# Nanobody substitutions against a Runella LytTR-type protein

The target is an HTH LytTR-type domain-containing protein from Runella.

Target sequence: MTPMILFTLTTFESGQYVDFEKVVCITGDGNYSFIHLVDGQKLLVSKCLEQLELRLPPSQFLRIHKRYLINLRFVESIFPKQIKLTDGKVYAVARRRWPSVHSYFKQNSRR

Starting nanobody, numbered sequentially along the chain: EVQLLESGGGEVQPGGSLRLSCAASGFLTDLDSLSWYRQAPGKQREWVSIIFGDGSTLYAESVKGRFTISRDNAKNTLYLQMSSLRAEDTAVYYCARRRIYNGGYGPNYRRYWGQGTLVTVKP

All structures and outcomes here are computed predictions, not measurements.

## CDR3 and the aromatic contact in CDR2

Round 1. What does G106D, in the binder's CDR3, do to the starting design?

Prediction: Modelled binding is reduced. G106 only grazes target I78, F105, K106 and S109, and with aspartate there the binder cannot be placed with confidence. Glycine may be needed for its small size or for the backbone angles it allows. The starting design remains the incumbent, the best so far and the basis for the next substitution.

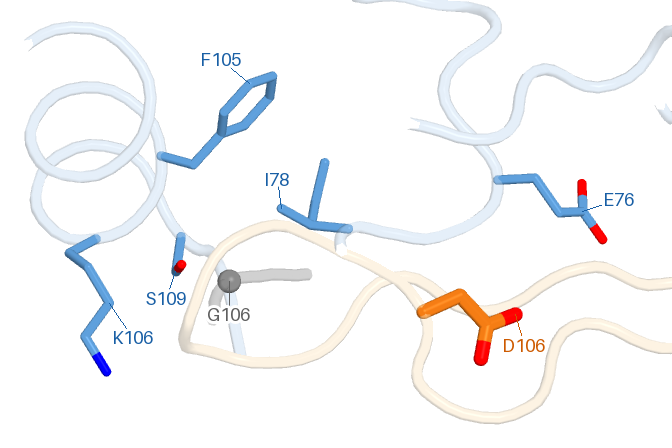
G106D is laid onto the earlier pose near target I78, F105, K106 and S109, with the old residue gray, the new one orange and the target's residues blue. Each close-up shows one of several predicted models, with close polar atoms joined by dashes; the description keeps to bonds found in a majority of the models.

Round 2. How does the binder respond to N108Y, further along CDR3?

Prediction: The substitution reduces predicted binding. Binder N108 rests against S77 in a target strand, whereas the tyrosine variant has no reliable pose. A site that accommodates a small amide may lack room for a ring.

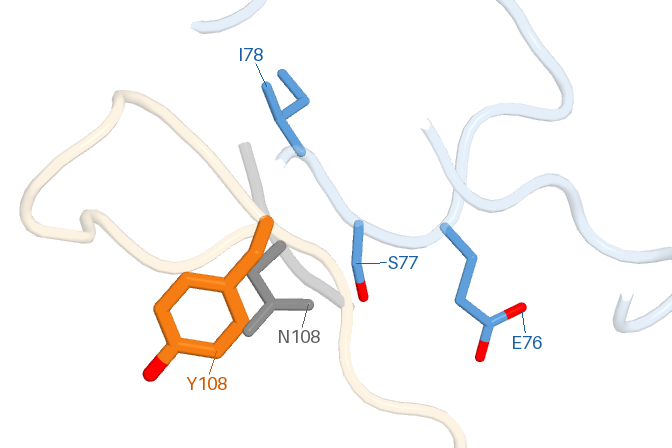
N108Y is shown with target E76, S77 and I78.

Round 3. What follows when F52Q replaces a CDR2 ring with an amide?

Prediction: Binding is predicted to be reduced. F52 packs against target R73 and F74, and no dependable complex emerges with glutamine. Phenylalanine offers a flat, nonpolar face to both arginine and another ring, which a flexible polar chain probably cannot replace.

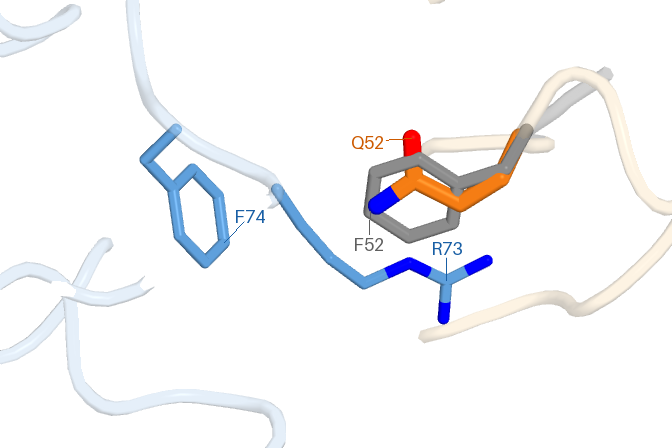
F52Q is overlaid on the earlier pose beside target R73 and F74.

Round 4. How does G106N, which puts a neutral amide in CDR3, fare?

Prediction: Computed binding is reduced. Glycine's light touch on target I78, F105, K106 and S109 gives way to an uncertain placement of the binder. Since asparagine and aspartate both do worse, size or loop geometry is a likelier cause than charge.

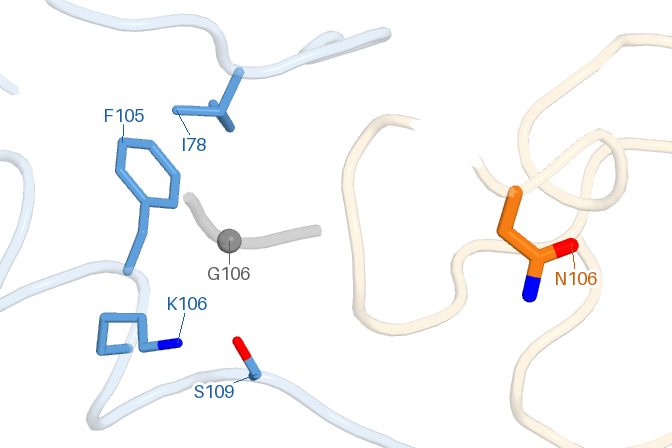
G106N is superimposed on the earlier pose with target I78, F105, K106 and S109.

Round 5. What is the effect of Y105T at the neighbouring binder position?

Prediction: Y105T reduces modelled binding. Tyrosine spans target I78, P80 and H102, touching a strand, a loop and a helix at once. Threonine is probably too short to cover that patch, though its pose is too doubtful to confirm this.

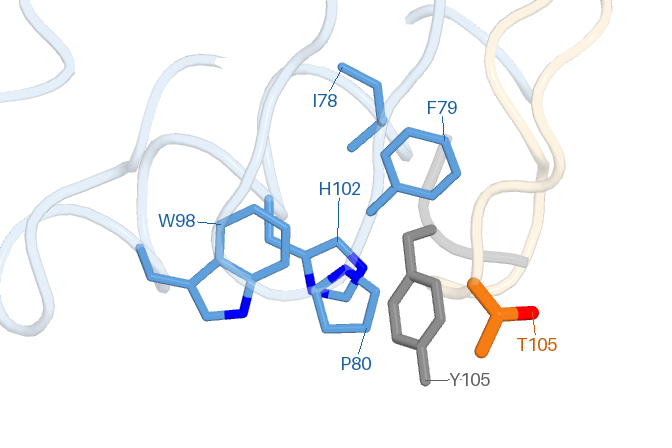
Y105T appears with target I78, F79, P80, W98 and H102.

## The target surfaces around E21, F74 and I78

Round 6. Where does S56K, in CDR2, stand against the incumbent?

Prediction: Predicted binding is greatly improved. Serine hydrogen-bonds to target R73, while lysine lies against target E21. Its longer chain and positive charge plausibly suit that acidic residue well enough to outweigh the lost bond. S56K is carried forward in the new incumbent.

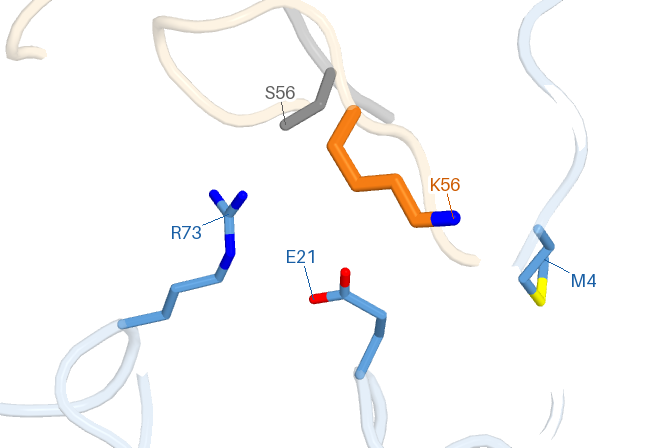
S56K is shown with target M4, E21 and R73.

Round 7. With K56 in place, what does G106T do in the binder?

Prediction: Modelled binding is sharply reduced. Where glycine brushes target I78, F105 and S109, threonine packs against I78 and H102 and hydrogen-bonds to the I78 backbone. However, binder Y105 loses its own contact with I78. Taken with G106D and G106N, this suggests that a side chain here disturbs the loop, even when it makes contacts of its own.

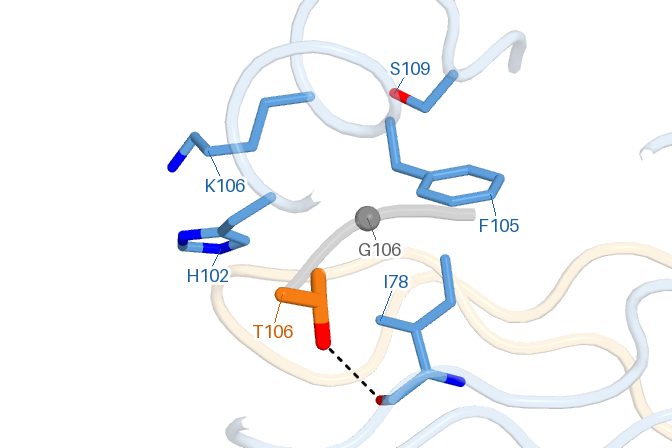
G106T is drawn among target I78, H102, F105, K106 and S109.

Round 8. What happens when L58F enlarges a nonpolar side chain in CDR2?

Prediction: The result is a large reduction in computed binding. Both leucine and phenylalanine sit against target E21 and K22, but the backbone hydrogen bond from binder Y59 to K22 disappears. The bulkier, more rigid ring may hold the adjacent backbone out of position.

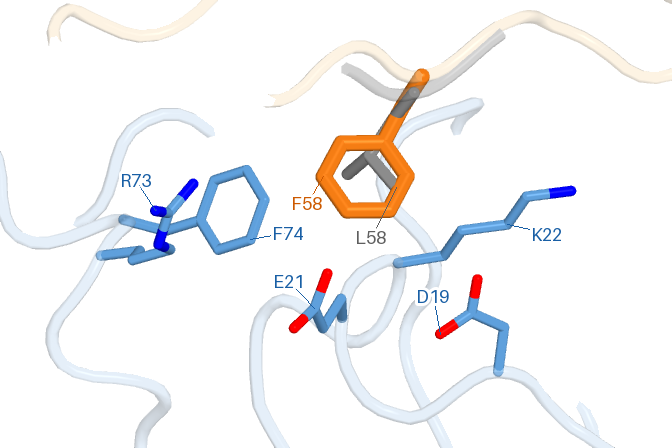
L58F appears with target D19, E21, K22, R73 and F74.

Round 9. How does Y105L, an aromatic-to-aliphatic substitution in CDR3, compare?

Prediction: Expected binding is reduced. In the incumbent, Y105 touches target I78, P80, W98 and H102. Leucine keeps P80 and H102 and picks up F79, but loses I78 and W98, and binder N108 no longer hydrogen-bonds to the I78 backbone. As with threonine, tyrosine's reach and broad face seem to be what is missing.

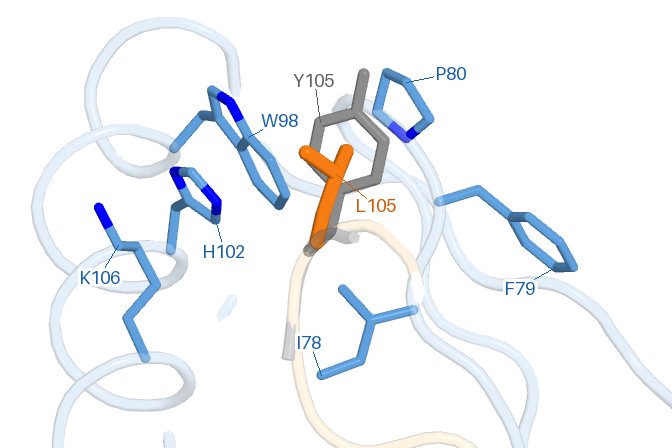
Y105L is shown near target I78, F79, P80, W98 and H102.

Round 10. F52Y adds a hydroxyl to the CDR2 ring; what is the outcome?

Prediction: Predicted binding is greatly reduced. F52 lies against target R73 and F74, but the tyrosine variant cannot be positioned reliably. The hydroxyl may crowd the site or be buried without a partner. Together with F52Q, this points to a preference for a wholly nonpolar ring.

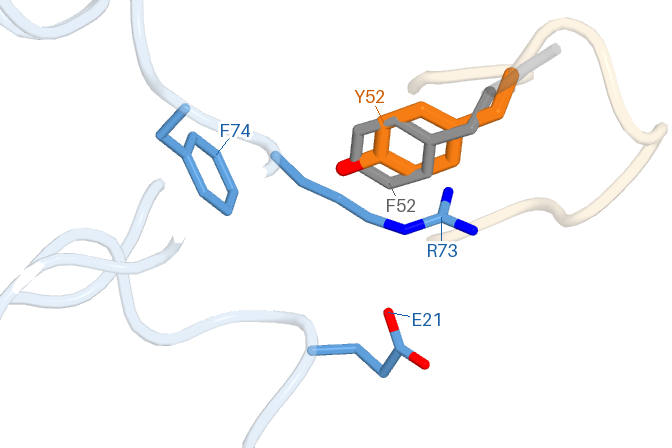
F52Y is drawn beside target E21, R73 and F74.

## The CDR3 periphery and the CDR2 face

Round 11. What comes of I100R, which adds a positive charge to CDR3?

Prediction: Modelled binding is improved. I100 has no consistent contact with the target, and arginine only skims target N108, S109 and R110. A polar residue may suit this peripheral position, but such faint contacts do not explain the gain. The incumbent now carries S56K and I100R.

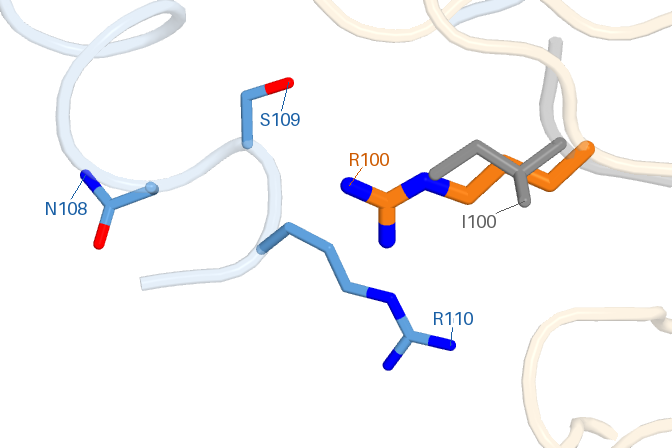
I100R is shown with target N108, S109 and R110.

Round 12. How does the binder fare with L58D in CDR2?

Prediction: Computed binding is strongly reduced. Leucine leans on target E21 and K22, whose charged tips sit on nonpolar stems, while aspartate leaves the pose unresolved. It probably covers those stems poorly, and its charge may also be unwelcome beside E21.

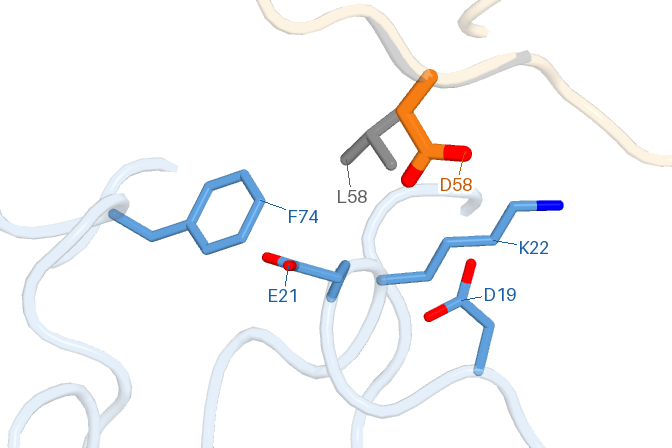
L58D is laid onto the earlier pose with target D19, E21, K22 and F74.

Round 13. What does G104K do in CDR3?

Prediction: Predicted binding is essentially unchanged. G104 makes glancing contact with target H102 and K106, and lysine finds no lasting partner, perhaps because it points into solvent. Binder Y105 gains packing against target F79, and binder R111 gains a hydrogen bond to the target T86 backbone, without evident net benefit. The substitution is not kept.

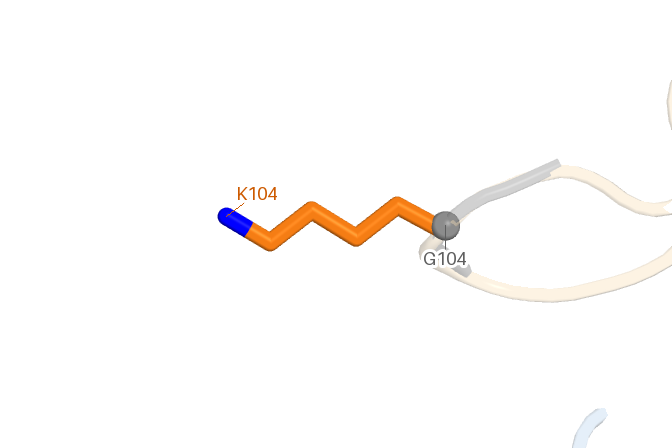
G104K is shown with no target residue near enough to draw.

Round 14. What results when D54E lengthens an acidic CDR2 side chain by one carbon?

Prediction: Binding is expected to be greatly reduced. D54 forms a salt bridge with target R73, whereas glutamate holds no stable contact. Binder Y105 gains target F79 here too, which does not compensate. Because the charge is the same, the bridge appears to depend on exactly where the shorter chain places its carboxylate.

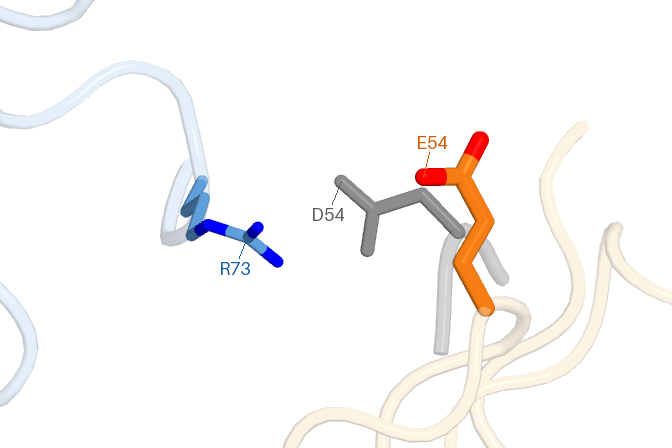
D54E is drawn with target R73.

Round 15. How does K56N, also in CDR2, compare with the incumbent?

Prediction: K56N sharply reduces modelled binding. In the current incumbent, lysine packs along target E21 and R73 and forms a salt bridge with E21. Asparagine scarcely reaches either. Like the original serine it is short and neutral, which supports the inference that length and positive charge serve this position.

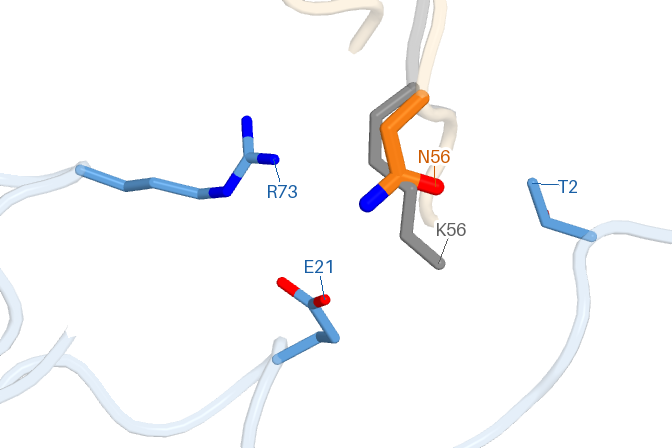
K56N appears with target T2, E21 and R73.

## Contacts across the three CDRs

Round 16. What is the effect of L31Y in CDR1?

Prediction: Computed binding stays about the same. L31 touches target R110 in the starting design but has no regular partner in the incumbent. Tyrosine hydrogen-bonds to the backbone of target R111, and binder P107 gains contact with target S109. Both target residues lie at the end of the chain, where flexibility may make contacts worth little. The incumbent keeps L31.

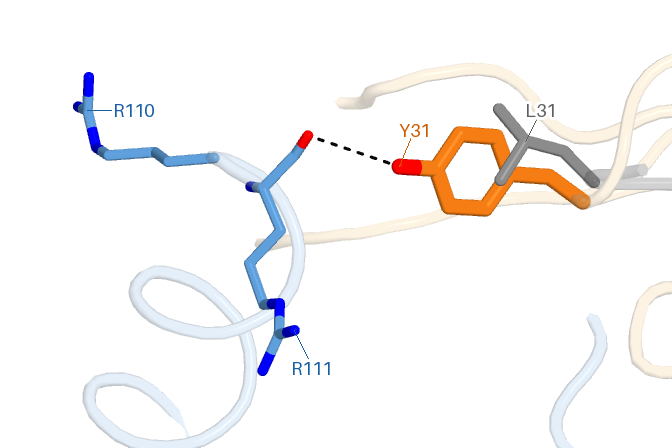
L31Y is shown beside target R110 and R111.

Round 17. What follows from L58N, which places a neutral polar residue in CDR2?

Prediction: Predicted binding is much reduced. Leucine's packing against target E21 and K22 is replaced by a complex too uncertain to interpret. Asparagine does poorly without aspartate's charge, so repulsion alone cannot account for the pattern. With L58F included, the site seems to need both nonpolar character and leucine's shape.

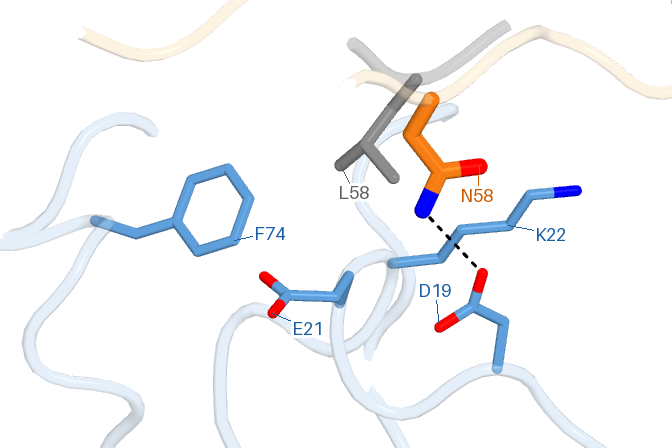
L58N is drawn with target D19, E21, K22 and F74.

Round 18. What happens when R98W exchanges a charged CDR3 residue for a large aromatic one?

Prediction: Modelled binding is reduced. R98 hydrogen-bonds to the backbone of target R73 and V75, forms a salt bridge with E76 and rests on T86. Tryptophan packs against E76 and T86 but makes none of those polar links. Binder R111 also loses its salt bridge to E76, although binder Y105 gains target F79. Packing apparently cannot stand in for arginine's charge and hydrogen-bond donors.

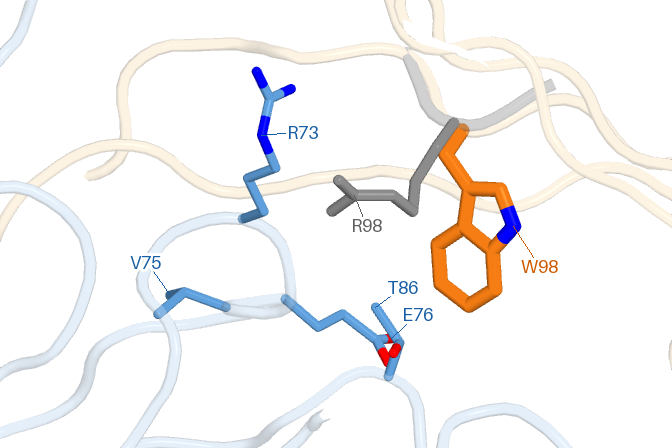
R98W is shown with target R73, V75, E76 and T86.

## The whole interface

The best design carries S56K and I100R. Its predicted binding is greatly improved over the start, and its interface is modelled with moderate confidence.

Final sequence: EVQLLESGGGEVQPGGSLRLSCAASGFLTDLDSLSWYRQAPGKQREWVSIIFGDGKTLYAESVKGRFTISRDNAKNTLYLQMSSLRAEDTAVYYCARRRRYNGGYGPNYRRYWGQGTLVTVKP

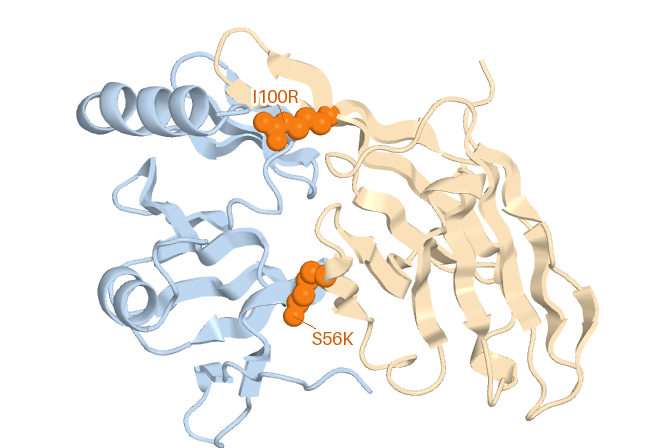
The final complex has the target in pale blue and the binder in pale orange, with the side chains changed by S56K and I100R as orange spheres.

In CDR2, the predictions favor well-placed charges beside closely fitted nonpolar residues. They call for a long, positive side chain at binder position 56 to reach target E21, and aspartate at 54 to pair with target R73. Phenylalanine is preferred at 52 against target R73 and F74, and leucine at 58 against target E21 and K22. Target K22 also engages the binder's Y59 backbone and framework E61, while binder W47 covers target V38 and D39, though these three binder positions are untested.

In CDR3, the predictions favor arginine at 98 for target E76 and the nearby backbone, tyrosine at 105 across target I78, P80, W98 and H102, glycine at 106, and the small amide of asparagine at 108 beside target S77. Binder P107, Y109 and R111 add contacts but are likewise untested. Arginine is preferred to isoleucine at 100, for unclear reasons.

The predictions argue against adding a side chain at binder position 106, enlarging 58 or 108, lengthening 54, shrinking 56 or 105, adding polarity at 52 or 58, and trading the polar links of 98 for aromatic bulk. The substitutions tried at 31 and 104 make little difference, whereas changes as conservative as F52Y and D54E carry a large predicted cost.